A helical minibinder on serine acetyltransferase

The surface this binder covers is a patch of strands and neighbouring loops on serine acetyltransferase from a Chloroflexota bacterium. The target sequence may be just one domain of the enzyme. Nobody has measured binding here: every structure and outcome comes from a structure prediction model.

The target sequence is: MLLFGLEISPSIPIGPGLYIAHPYGTVIMAARVGANASFIHAITVGMRGEWAFPVIGDGVFVGAGARILGDISVGHGCSVGANAVVLTDVPAGMTAVGVPAAVREPRSARPALAVRR

The 94-residue binder starts as: SPYEVLTELAMAMLYIGENAKNVEEAFEIFFEIMDEIIEKLEEAAERGSELAARWLEIAKRERAKFEKEKGKLKSPKDVAKQLFEILDEMVLAQ

Predicted starting complex, target first:
């Protein structure tokens, strides 16, 4: 019986509040996953070239089809756009979009209601 | 379901990268897991799974490529990296 199609290394530290919208076909091989991380579906997190795995910060959102690869960190509160291919560090609070992903300030026409800091 | 092959690949990858004693043992495990998942994907594709058919084509191609190129690989971690690339390609091909 598959509870989810999620493939996570059994020994990686995972913070509380992990959310996965549609877990089938998502692979998360991270050195660590922070609290309140959200993953949609069809996502790969894992190595690139070297035997080293990404660190996912607290409150990170990862859109469907995104790939986060290599010895990189995705900082706290980051957003990774759908189908983005993230190959470099993403500083806290930033947004990564595109193939290869470019790091950008979050877009907002008005303050986000979820941003309370 | 065909999704269980992702678990099997991921577990084999991690086992090889962390535990295989030498590259020859890593080759053995690679071929064992690839043959097992190919058999499972063949069964699921015969039952009409289009996803399994796509993953089967990837698995067969990558197994054949690995057999030709394995002499370039020097460590268990090199073999595990190859499994990760296959796993990532399968996720992408959904």

Each step makes one or more replacements in the parent sequence, meaning the best design so far, and is judged against it.

What's the verdict on G17A? Unfavourable, with weaker predicted binding. The binder's Gly17, in helix 1, only grazes the target's Trp51, while alanine rests against it. Binder Leu6 and Leu14 gain contacts with target Val27 and Met29 respectively, but binder Glu18 loses its hydrogen bond to Trp51. Even a methyl group may crowd the tryptophan, and glycine stays.

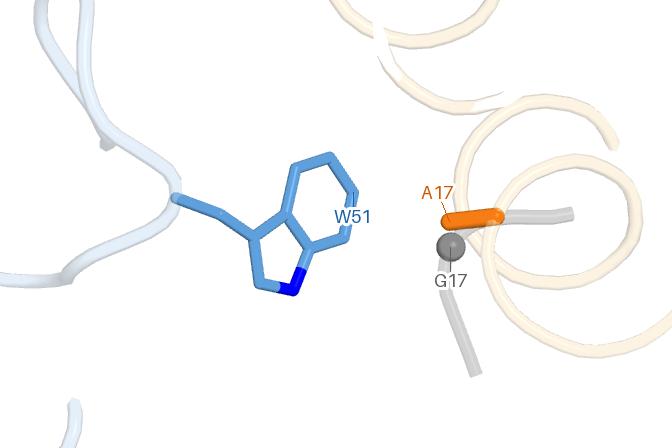
G17A beside Trp51, with the old side chain in gray, the new one in orange and the target's residues in blue. Only one of the repeated predictions is pictured each time, with dashes for its possible hydrogen bonds; the text counts only contacts that most of the models share.

Is Q94D bad news for binding? Yes, the prediction is weaker. Gln94, in the loop that ends the binder, lies against the target's Gly25 and hydrogen-bonds to its backbone. With aspartate, the model cannot place the binder reliably. A shorter, charged side chain may be unable to make that bond, so glutamine remains.

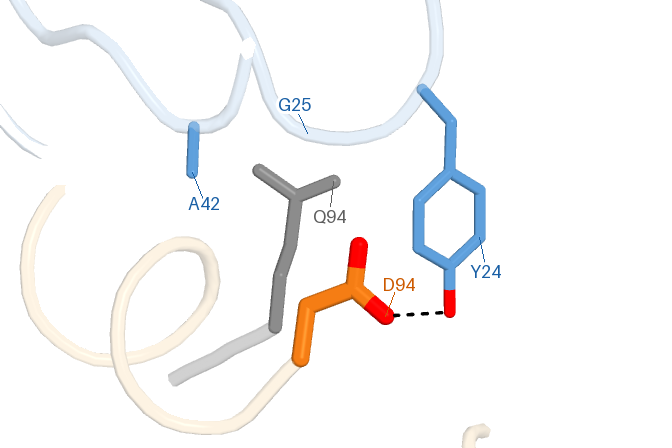
Q94D with the target's Tyr24, Gly25 and Ala42.

Is Q94V a good idea or a bad one? A bad idea; predicted binding drops steeply. The binder's position becomes uncertain again, and valine is discarded. Short, branched and nonpolar, its side chain offers no hydrogen bond to the backbone of target Gly25, which may explain the loss.

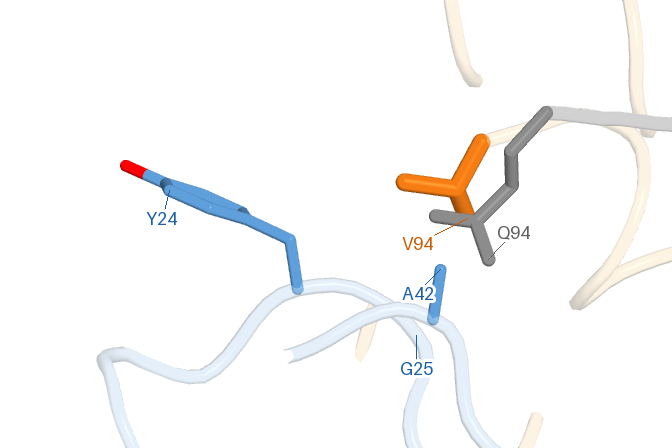
Q94V near Tyr24, Gly25 and Ala42 of the target.

Does F84R come out better, worse or tied? Far worse, as modelled. The binder's Phe84, in helix 4, nestles among the target's Met29, Thr44, Gly46, Met47 and Leu69. The arginine variant has no dependable docking arrangement and is dropped. It probably swaps a well-fitting ring for a charge that is costly to bury in this largely nonpolar patch.

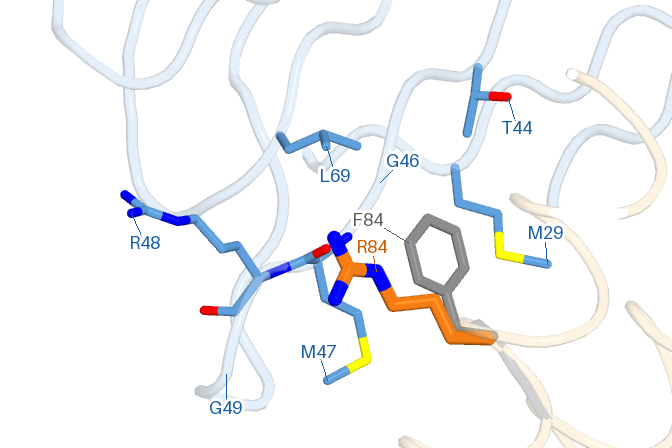
F84R overlaid on the parent's pose, with target residues including Met29, Thr44, Met47 and Leu69.

What does Q94E do to affinity for the target? It lowers it, according to the model. Glutamate still lies against target Gly25, but the backbone hydrogen bond disappears. Glutamate matches glutamine in length yet lacks its hydrogen-donating amide, which suggests that the amide matters here. Binder Gln94 is retained.

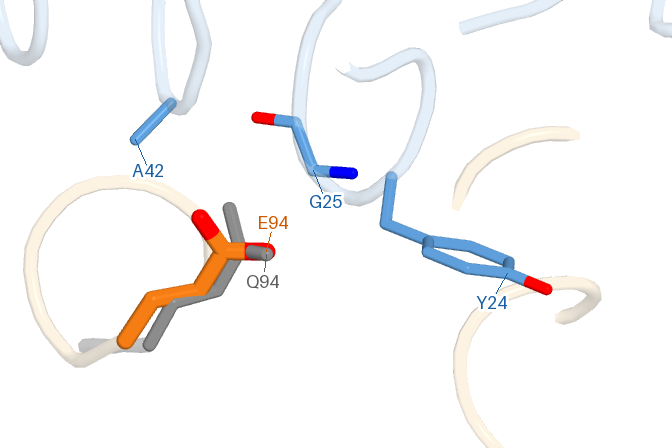
Q94E alongside the target's Tyr24, Gly25 and Ala42.

After A10E, how well does this binder bind? Probably far less well than before. The binder's Ala10, in helix 1, sits at the edge of contact with target Glu7 and Met29. Glutamate leaves the complex poorly defined, perhaps because it forces a larger, negative group between another acid and a nonpolar side chain. Alanine stays.

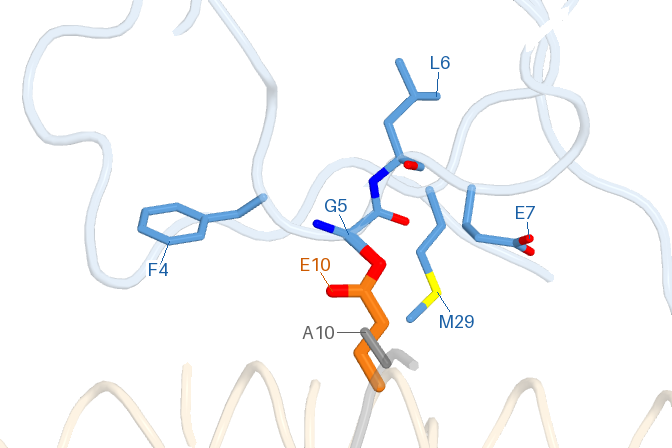
A10E with target residues including Phe4, Glu7 and Met29.

What's the verdict on A10E/K81M/L87M/D88K? Very unfavourable, with much weaker predicted binding. In the parent's helix 4, Lys81 touches target Met47, Gly49 and Glu50 and hydrogen-bonds to the Gly49 backbone. Binder Leu87 meets target Val27, while binder Asp88 hydrogen-bonds to target Thr44 and forms a salt bridge with Arg67.

The variant finds no clear seat and is set aside. Lysine at 88 could repel Arg67, but A10E is already very damaging alone, so the cost of the other replacements is unknown.

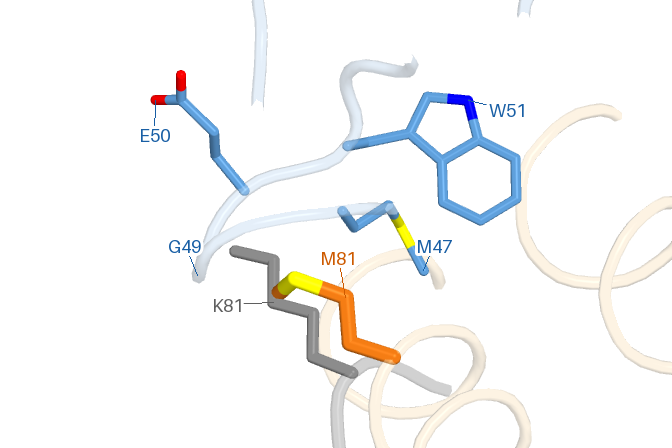
K81M with the target's Met47, Gly49, Glu50 and Trp51.

Is D88H bad news for binding? Yes, binding is expected to weaken. Histidine lacks the negative charge that pairs binder Asp88 with target Arg67, and its ring may suit the hydrogen bond to Thr44 less well. That reading is an inference, since the variant's placement is unreliable. Aspartate is kept.

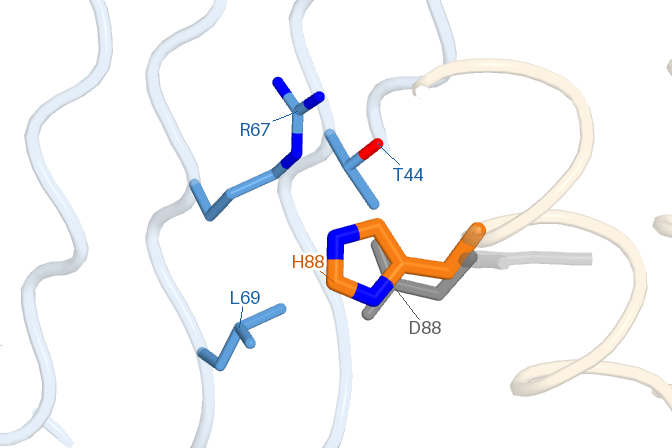
D88H near the target's Thr44, Arg67 and Leu69.

Is G17M a good idea or a bad one? A bad idea, with a large predicted drop. Where binder Gly17 just brushes target Trp51, methionine leaves the model unsure how the proteins meet. Alanine costs something here and methionine costs more, consistent with a shortage of room. Glycine remains.

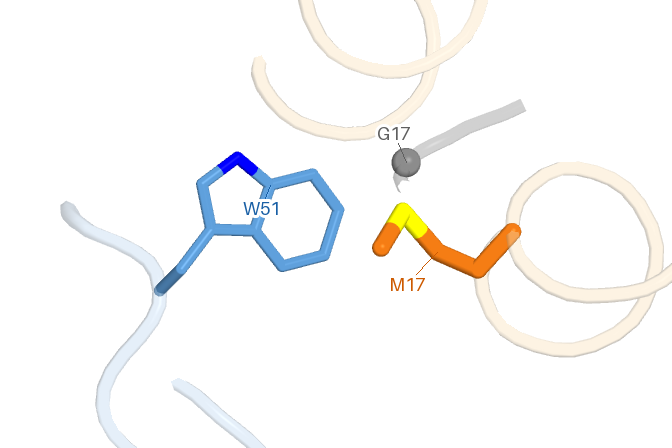
G17M next to the target's Trp51.

Does L92Q come out better, worse or tied? Better, in the prediction. The binder's Leu92, late in helix 4, scarcely reaches target Arg67, whereas glutamine settles against it. A flexible polar side chain plausibly makes a better neighbour for arginine than leucine does. L92Q joins the parent sequence.

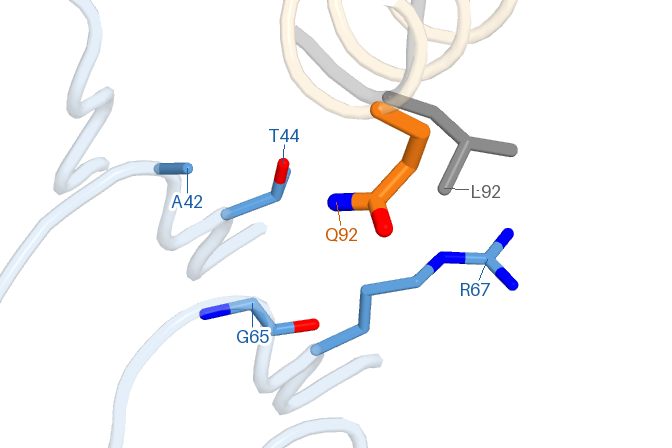
L92Q with the target's Ala42, Thr44, Gly65 and Arg67.

What does F84L do to affinity? It lowers predicted affinity sharply. The model no longer settles on a bound arrangement, and binder Phe84 stays. Leucine is hydrophobic, but probably cannot span the patch around target Met29, Met47 and Leu69 as the broad, flat ring does. Together with F84R, this suggests that shape matters as well as nonpolar character.

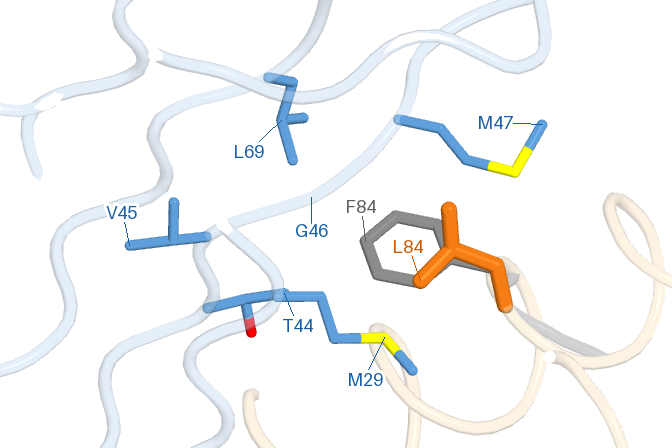
F84L superimposed on the parent's pose, among target residues including Met29, Thr44, Met47 and Leu69.

After M11K, how well does the binder bind? Probably better than before. The binder's Met11, in helix 1, makes only glancing contact with target Ile8, while lysine lies against target Glu7. Their opposite charges may help, although no salt bridge is seen. Elsewhere, binder Gln92 gains a hydrogen bond to the backbone of target Ala42. M11K is carried forward.

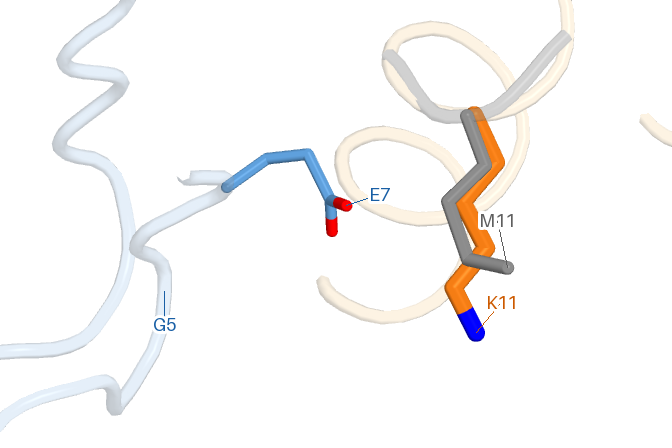
M11K beside the target's Gly5 and Glu7.

What's the verdict on E18D? Strongly unfavourable, with far weaker computed binding. The binder's Glu18, in helix 1, rests on target Trp51 and hydrogen-bonds to it. Aspartate yields no trustworthy placement and is not kept. Holding the negative charge closer to the helix may be awkward here, though the contacts do not establish a cause.

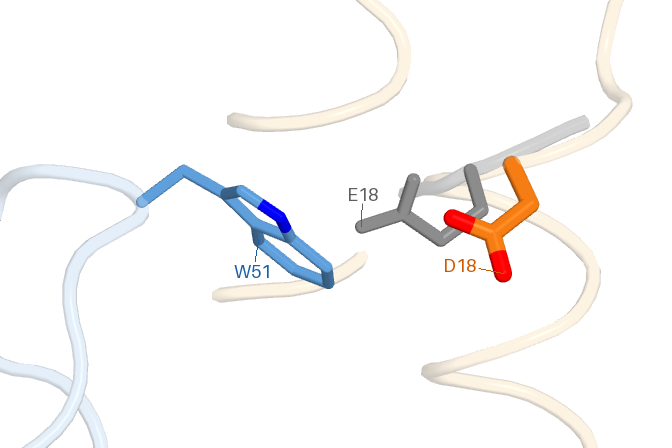
E18D laid over the parent's pose, with the target's Trp51.

Is M13G bad news for binding? Yes, very bad news in the model. The binder's Met13 reaches from helix 1 to target Met29, Met47, Trp51 and Phe53. With glycine, the docking becomes indeterminate. Removing the side chain probably empties this hydrophobic cluster and may also loosen the helix, so methionine stays.

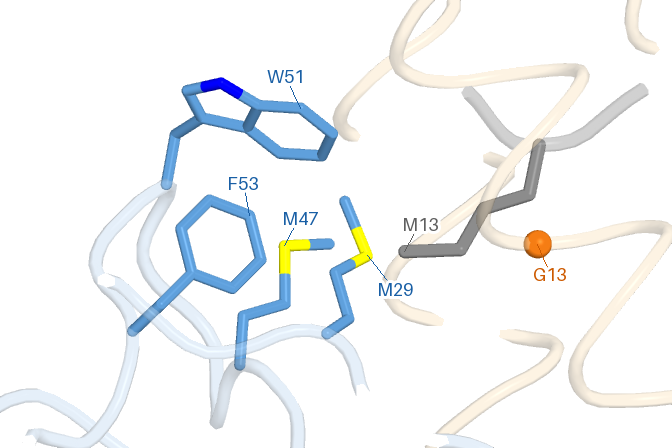
M13G among the target's Met29, Met47, Trp51 and Phe53.

Is Y3Q/G17R/E18R/Q92L a good idea or a bad one? A bad idea; predicted binding falls a long way. In the parent, Tyr3 lies against target Tyr24 and Gly25, Gly17 and Glu18 flank target Trp51, and Gln92 engages target Ala42 and Arg67. The variant cannot be placed with any certainty and is dropped. Arginine at 17 may crowd Trp51, and Q92L reverses an earlier gain, but the blame cannot be divided.

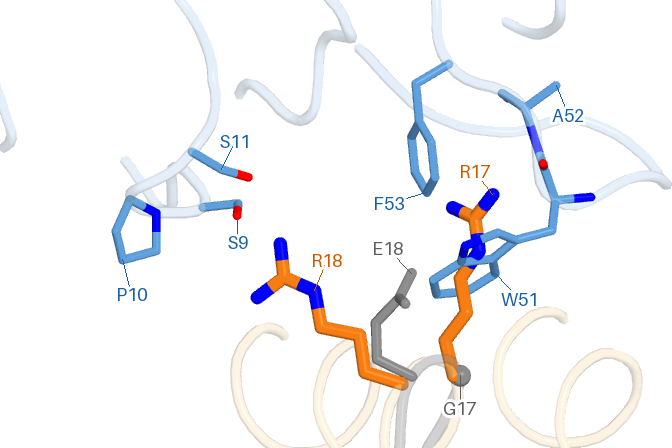
G17R and E18R overlaid on the parent's pose, near target residues including Ser9, Trp51 and Phe53.

Does T7R/K81T/D88T/V91F come out better, worse or tied? Much worse, by prediction. The parent's Thr7 skims target Glu7, Lys81 touches target Met47 and Gly49, Asp88 holds target Thr44 and Arg67, and Val91 fits against target Val27, Ala42 and Ile43. No convincing complex emerges, so the parent stands. Losing the salt bridge and adding bulk at 91 are plausible causes, but no replacement is isolated.

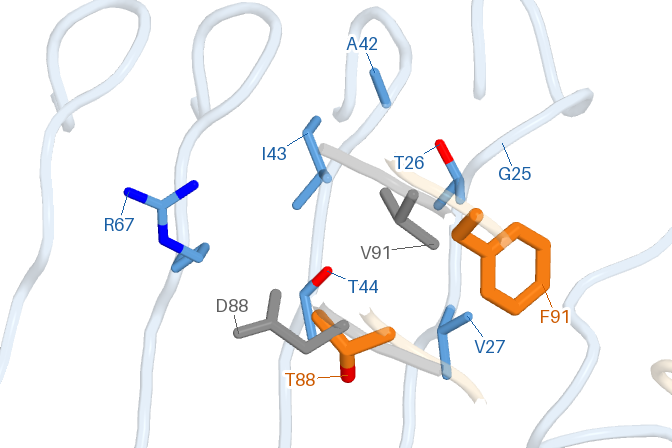
V91F and D88T with target residues including Val27, Ala42, Ile43, Thr44 and Arg67.

What does E4S/E18N/E85P/L87I do to affinity? It raises the predicted affinity, and all four replacements enter the parent sequence. Binder positions 4 and 85 make no lasting target contact before or after, and Ile87 meets target Val27 as leucine did. Asn18 gives up the hydrogen bond to target Trp51 and only brushes that residue and Ile8. Binder Lys81 trades its contact with target Gly49 for a hydrogen bond to that residue's backbone, and adds contacts with Glu50 and Trp51. Binder Lys11 loses touch with target Glu7.

No single replacement can take the credit. Still, asparagine is about as short as aspartate, so lost reach alone seems unlikely to explain the E18D result.

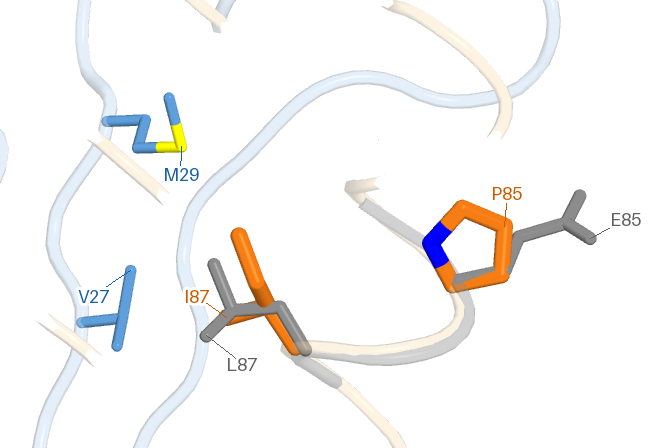
L87I and E85P with the target's Val27 and Met29.

After K70I, how well does the binder bind? Probably about as well as before. Binder position 70, in helix 3, has no persistent target contact as either lysine or isoleucine, which likely explains the tie. The parent keeps lysine.

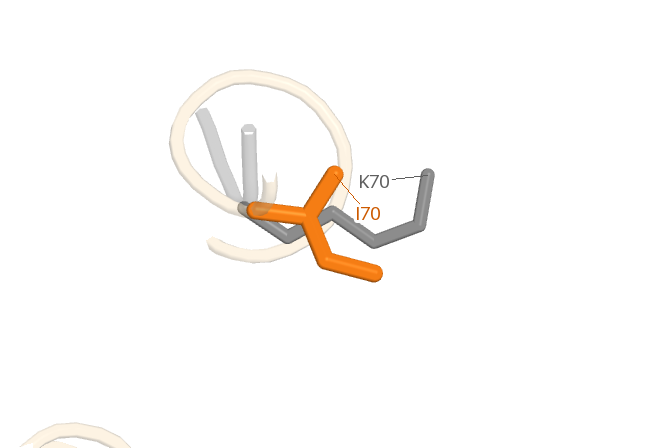
K70I, with no target residue close enough to draw.

What's the verdict on S75T? Neutral, with predicted binding essentially unchanged. Neither serine nor threonine at this binder loop position keeps contact with the target. Binder Lys11 regains its contact with target Glu7 without evident benefit, and the replacement is not adopted.

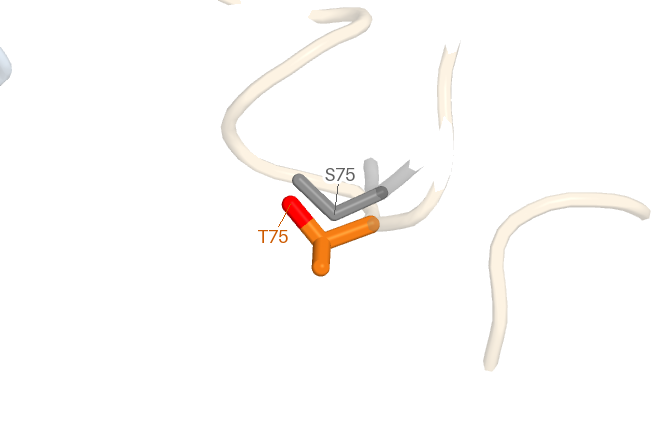
S75T, with no target residue within drawing range.

The best design overall carries E4S/M11K/E18N/E85P/L87I/L92Q. It is predicted to bind far better than the starting design, and its interface is modelled with confidence.

Its sequence is: SPYSVLTELAKAMLYIGNNAKNVEEAFEIFFEIMDEIIEKLEEAAERGSELAARWLEIAKRERAKFEKEKGKLKSPKDVAKQLFPIIDEMVQAQ

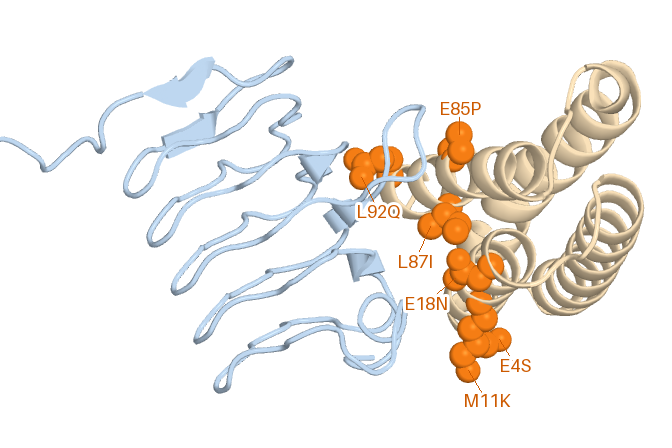
The whole final complex, with the target in pale blue, the binder in pale orange and side chains that differ from the start as orange spheres.

What does this target want from a binder? The predictions favour a hydrophobic centre supplied by helices 1 and 4: an aromatic ring at binder position 84 over target Met29, Met47 and Leu69, and methionine at 13 reaching Met29, Met47, Trp51 and Phe53. In the final model, binder Tyr3, Leu6, Leu14, Ile87 and Val91 extend the nonpolar contact, and Lys77 and Ala80 border target Trp51, though none is tested singly.

Around that centre, the predictions favour well-placed polar groups: aspartate at 88 for target Thr44 and Arg67, glutamine at 92 beside Arg67, and glutamine at 94 for the Gly25 backbone. Lysine is preferred to methionine at 11, although its contact with target Glu7 comes and goes. Binder Lys81 ends up bonded to the target's Gly49 backbone and salt-bridged to Glu50.

The predictions favour keeping glycine at 17 and alanine at 10. They argue against arginine or leucine at 84, glycine at 13, aspartate at 18, losing the acid at 88, and an acid or valine at 94.